Student: How can a small protein cover exposed prolines and aromatic rings while also satisfying the acidic and polar groups among them? That is the problem at this site on a cyclophilin-like domain-containing protein from Pseudomonadota.

Target: MKIKLTSNGGMVIATGMLEDHPSARDFAALLPLTLTLMDYAETEKISDLPRAITTHGAPDACTPVAGDISFYAPWGNLALFYENGHLSPGLVRLGRLQSGIAEIGSVGAAHTVEITLLEE

Starting 76-residue minibinder: MKKIKFIEIPSLEIIDIEKDEDSISYIIYAKYDDKEYEITITPSKGPKSFASIIDEDGNEREFEIEDPREFYIEVD

Tutor: All structures and binding effects here are predicted, not measured. Each trial mutates the template, the best binder so far. Mutated residues belong to the binder, and the partners they touch belong to the target.

Student: I7 rests against H86, while K45 lies on W75 and hydrogen-bonds to its backbone. Is I7->H + K45->L predicted to outperform the start?

Tutor: No, it underperforms, so the template stays. No reliable pose emerges to show which mutation is responsible.

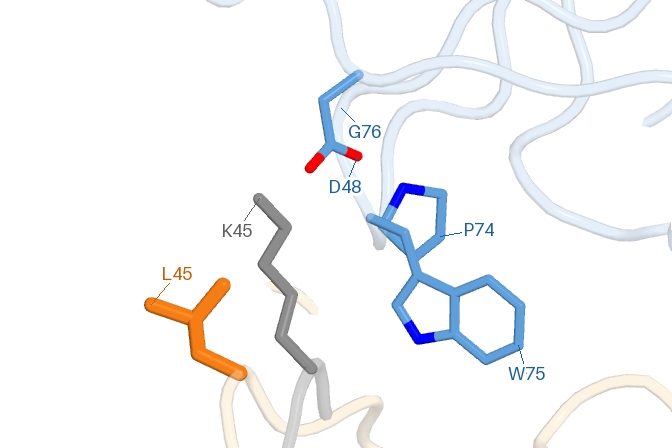
K45->L is shown with the old side chain gray, the new one orange, and target D48, P74 and W75 blue. In every panel, a dashed line is a polar contact in that particular model; the text goes by what most predictions agree on, which may be fewer bonds.

Student: Y26 covers P74, P89 and G90, P68 meets W75, and E70 has no steady partner. Is Y26->L + P68->N + E70->D worth synthesizing for tighter binding?

Tutor: No, it is predicted to bind far worse, and its placement is uncertain. Removing two rings from the interface may cost nonpolar contact.

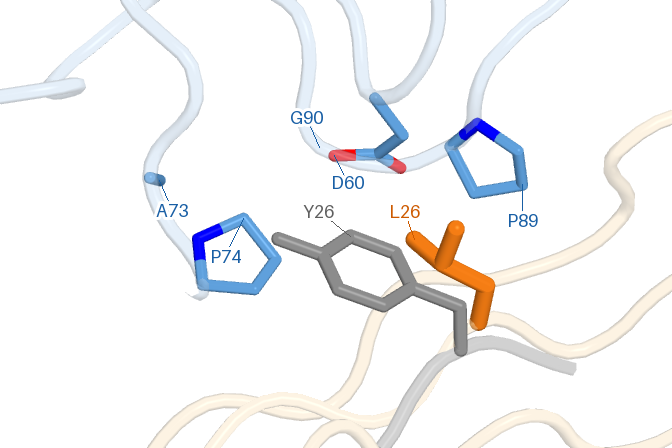
Y26->L is overlaid on the template's pose near target P74, P89 and G90.

Student: At those same two rings, does modelled binding rise after Y26->I + P68->L?

Tutor: No, it falls sharply, again without a dependable pose. Both replacements are hydrophobic, which suggests that shape matters at one or both positions.

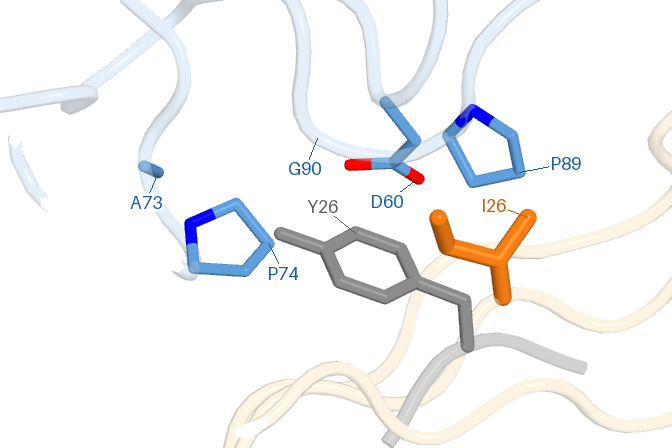
Y26->I is overlaid on the template's pose near target P74, P89 and G90.

Student: I7 touches H86, I14 touches L87, and P47 has no steady contact. Is I7->G + I14->V + P47->R a stronger or weaker predicted binder?

Tutor: A far stronger one, and it becomes the template. G7 only grazes H86, V14 keeps L87, R47 has no lasting partner, and binder F6 now reaches P89. Smaller side chains may let this edge settle better, though no single mutation can be credited.

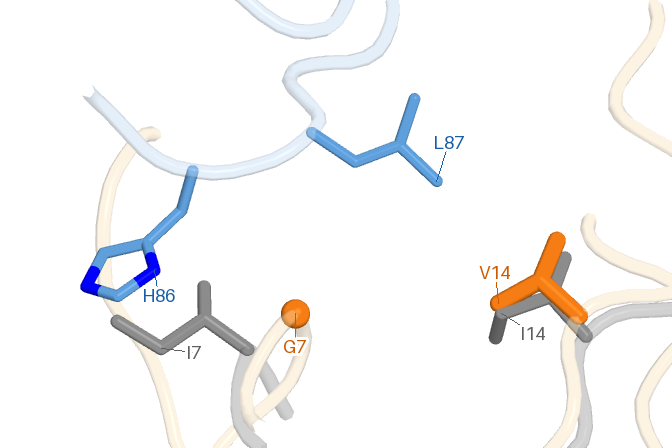
I7->G + I14->V is shown beside target H86 and L87.

Student: Consider E18->D + P43->L + D67->H. E18 brushes D60, P43 meets P74, and D67 hydrogen-bonds to Y40. Does this raise, lower or preserve predicted binding?

Tutor: It lowers it greatly. D18 leaves D60, L43 keeps P74, and H67 hardly reaches Y40. Binder V14 and I17 lose L87, while binder K5, E8 and L12 pick up H86 or L87, apparently a poor exchange.

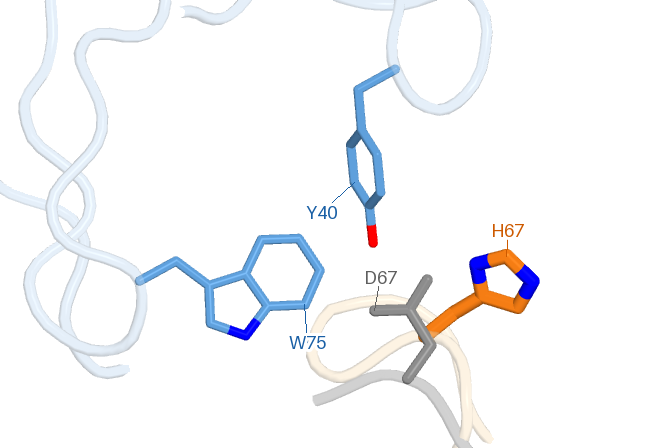
D67->H is shown beside target Y40 and W75.

Student: V14 touches L87, D67 bonds to Y40, and the binder's Y72 has no steady partner. Is V14->I + D67->N + Y72->E expected to outperform the template?

Tutor: No, it underperforms badly. I14 still meets L87 and N67 still bonds to Y40, so the contacts don't explain the drop.

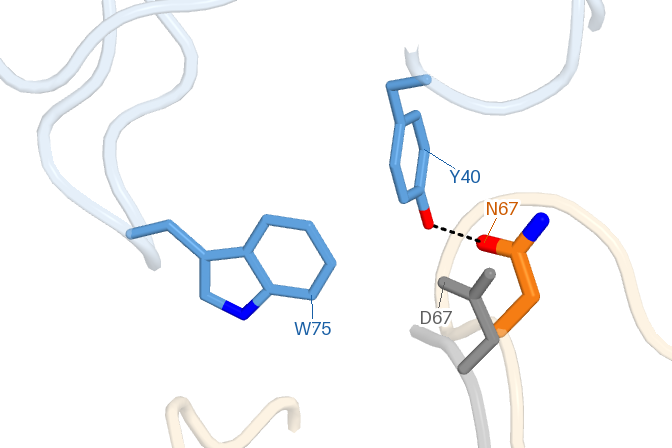
D67->N is shown beside target Y40 and W75.

Student: Is D67->N alone, changing only that partner of Y40, worth making?

Tutor: No, predicted binding is worse. N67 bonds to Y40 and lies against it, but binder R69 loses its hydrogen bond to S88. Aspartate's charge may help organize this loop. The previous trial's larger drop suggests its other mutations add a cost.

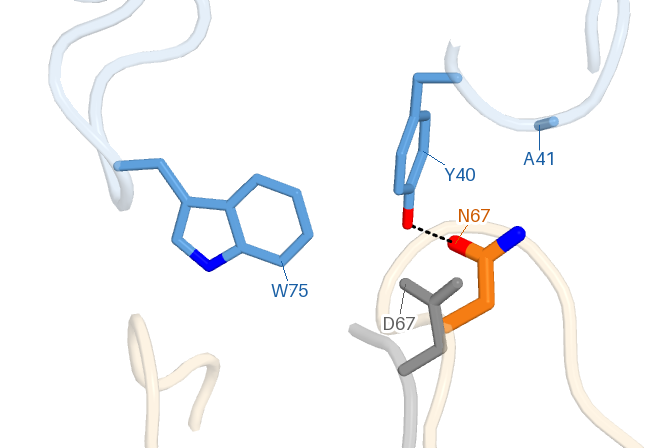
D67->N is shown with target Y40, A41 and W75.

Student: E8 grazes H86 and E70 grazes A41. R69 lies against Y40, Y72 and W75, salt-bridges to E44 and hydrogen-bonds to S88. Does computed binding rise after E8->G + R69->K + E70->D?

Tutor: No, it falls steeply, with no trustworthy pose. Lysine keeps the charge but lacks arginine's flat, multiply hydrogen-bonding tip, which may contribute.

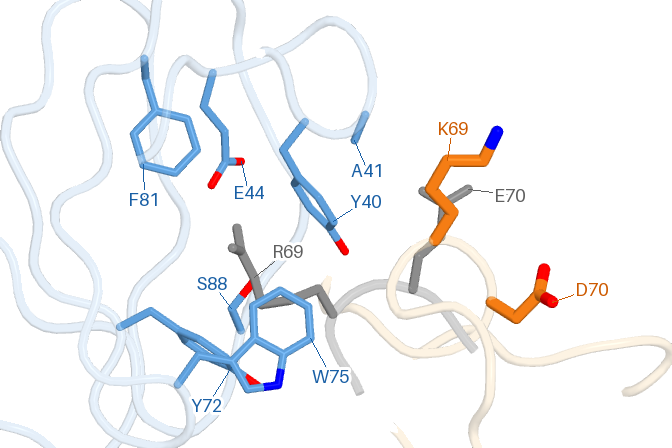
R69->K + E70->D is overlaid on the template's pose near target Y40, E44, Y72 and S88.

Student: K19 touches D60 and makes a backbone hydrogen bond with it. Is K19->R + R69->K + E70->D predicted to be stronger or weaker than the template?

Tutor: Weaker. K69 keeps E44 and the aromatic contacts but loses S88. R19 only skims T55 and D60, D70 skims H86, and binder I17 loses P89. Conserving charge seems insufficient to conserve the fit.

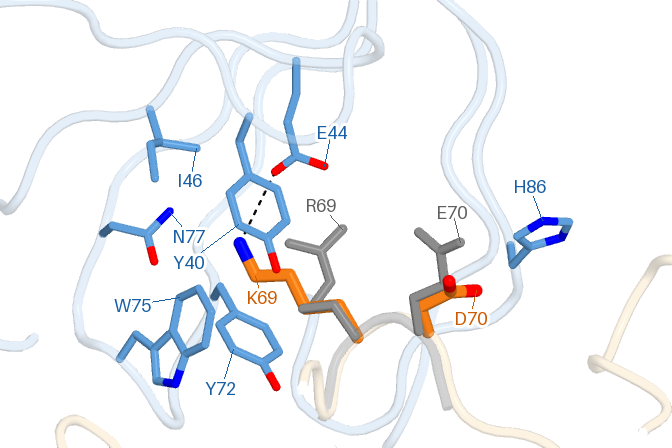
R69->K + E70->D is shown with target Y40, E44, Y72 and W75.

Student: Consider K19->E + K48->G + D67->H, where K19 holds D60, D67 holds Y40, and K48 has no steady contact. What happens to predicted binding?

Tutor: It drops greatly, and the pose is unresolved. Glutamate near target D60 could be repelled, adding to any cost of replacing binder D67.

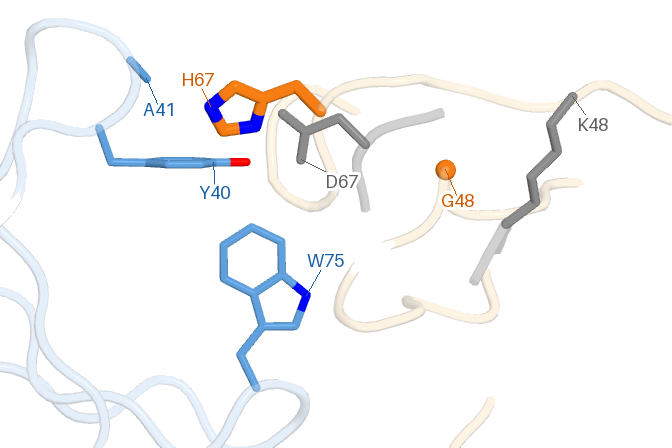
K48->G + D67->H is shown with target Y40, A41 and W75.

Student: G7 grazes H86, K45 holds W75 and salt-bridges to D48, and R69 links E44 and S88. Is G7->N + K45->F + R69->I predicted to beat the template?

Tutor: No, it falls far short and cannot be placed reliably. Neither hydrophobic replacement can form a salt bridge, a plausible cause.

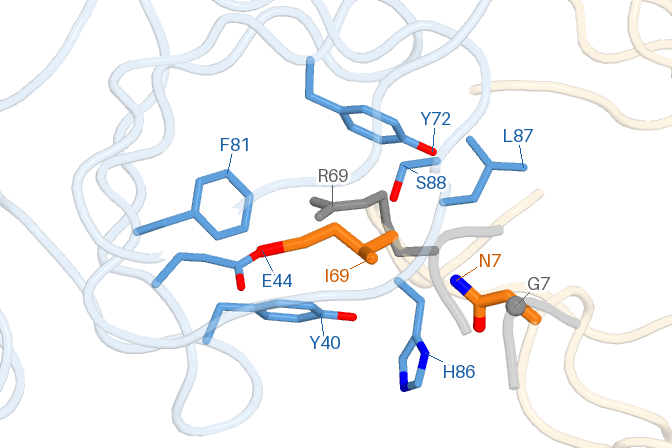
G7->N + R69->I is shown with target Y40, E44, H86 and S88.

Student: Returning to the hydrogen bond with Y40, is D67->H alone worth synthesizing?

Tutor: No, it is expected to bind far worse. H67 touches Y40 and bonds to it, yet binder R69 loses its bond to S88. As with asparagine, bonding to Y40 seems inadequate without the small, negative side chain.

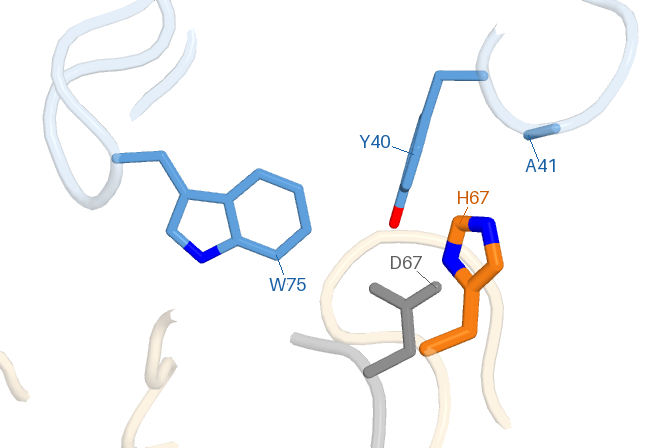
D67->H is shown with target Y40, A41 and W75.

Student: E18 brushes D60, I28 sits on P89, and P68 on W75. Does predicted binding rise after E18->D + I28->E + P68->Y?

Tutor: No, it falls heavily, leaving no dependable pose. A charge against target P89 or a bulky ring beside target W75 could be responsible.

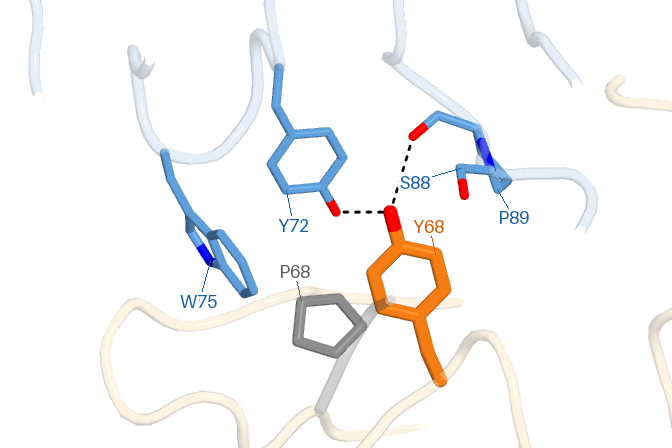
P68->Y is shown with target Y72, W75, S88 and P89.

Student: Loop residue F6 lies against L87 and P89. Is F6->Q a stronger or weaker predicted binder?

Tutor: A stronger one, and it is carried forward. Q6 meets H86 and hydrogen-bonds to the backbone of L87. Binder F71 gains P89, while binder Y26 loses P74. The amide probably helps by satisfying a backbone group, which phenylalanine cannot do.

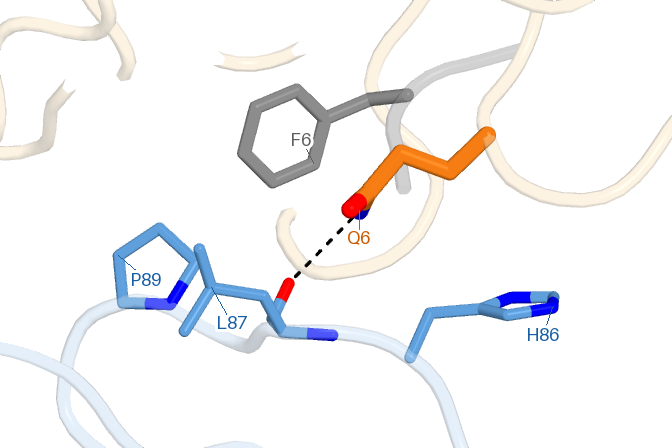
F6->Q is shown beside target H86, L87 and P89.

Student: Consider S44->K + E70->N. S44 makes a backbone hydrogen bond with W75, and E70 has no steady partner. Does this raise, lower or preserve modelled binding?

Tutor: It raises it, giving a new template. K44 keeps that bond and N70 has no lasting contact, so the contacts offer no explanation. A more positive binder might suit the site's acidic groups.

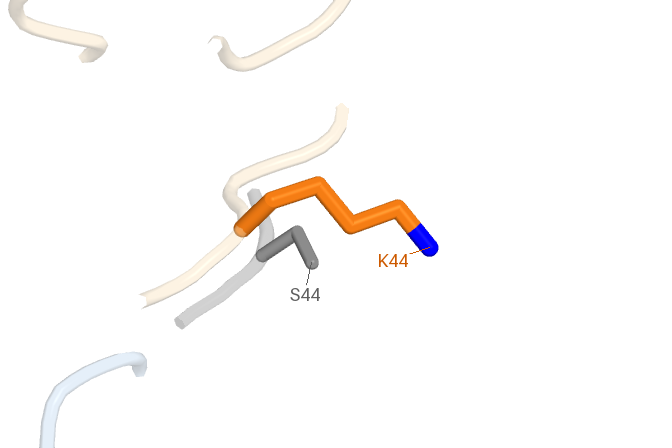
S44->K is shown with no target residue close enough to draw.

Student: K44 has that backbone bond, and P68 rests on W75. Is K44->R + P68->E predicted to outperform the template?

Tutor: No, it underperforms by a wide margin. E68 hydrogen-bonds to target Y72 and W75, but R44 loses contact and the pose shifts, taking binder V14 and I17 off L87 and onto D60. The new bonds apparently don't repay the disturbed packing.

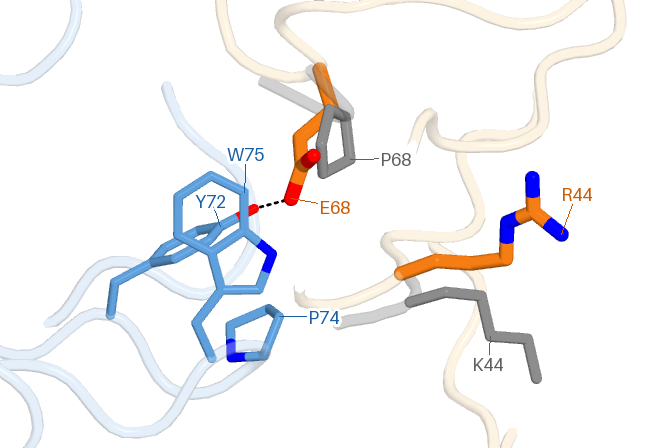
K44->R + P68->E is shown with target Y72, P74 and W75.

Student: Which design comes out best overall?

Tutor: The one carrying F6->Q + I7->G + I14->V + S44->K + P47->R + E70->N. It is predicted to bind far better than the start, with a confidently modelled interface.

Final sequence: MKKIKQGEIPSLEVIDIEKDEDSISYIIYAKYDDKEYEITITPKKGRKSFASIIDEDGNEREFEIEDPRNFYIEVD

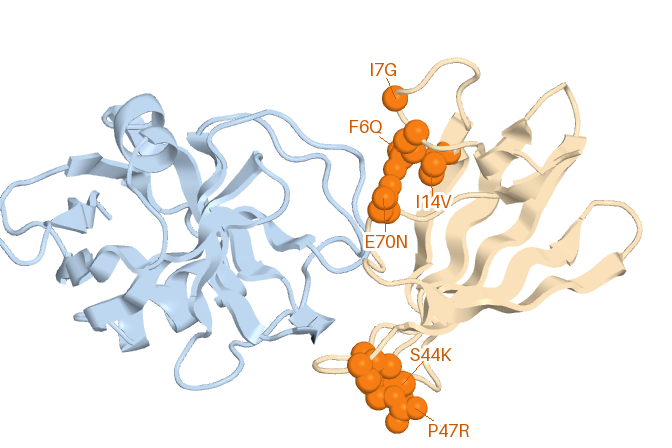
The final complex shows the target pale blue, the binder pale orange, and side chains changed from the start as orange spheres.

Student: What does this target want from a binder?

Tutor: The predictions favor a largely nonpolar strand face, with binder V14, I17, Y26 and I28 covering target L87, P89 and P74. From the loops, binder P43, P68 and F71 add rings against target P74, W75 and P89, respectively.

Around these, they favor specific polar partners: glutamine at binder position 6 for the backbone of L87, lysine at 45 for D48 and W75, aspartate at 67 for Y40, and arginine at 69 for E44 and S88. Binder K19 and K44 add backbone hydrogen bonds. Only positions 6 and 67 are tested by single mutations, so the other preferences, including small residues at 7 and 14, are less certain.

The predictions argue against asparagine or histidine at binder position 67. More tentatively, they argue against replacing Y26 or P68, removing the salt bridges, or placing acids beside target D60 and P89.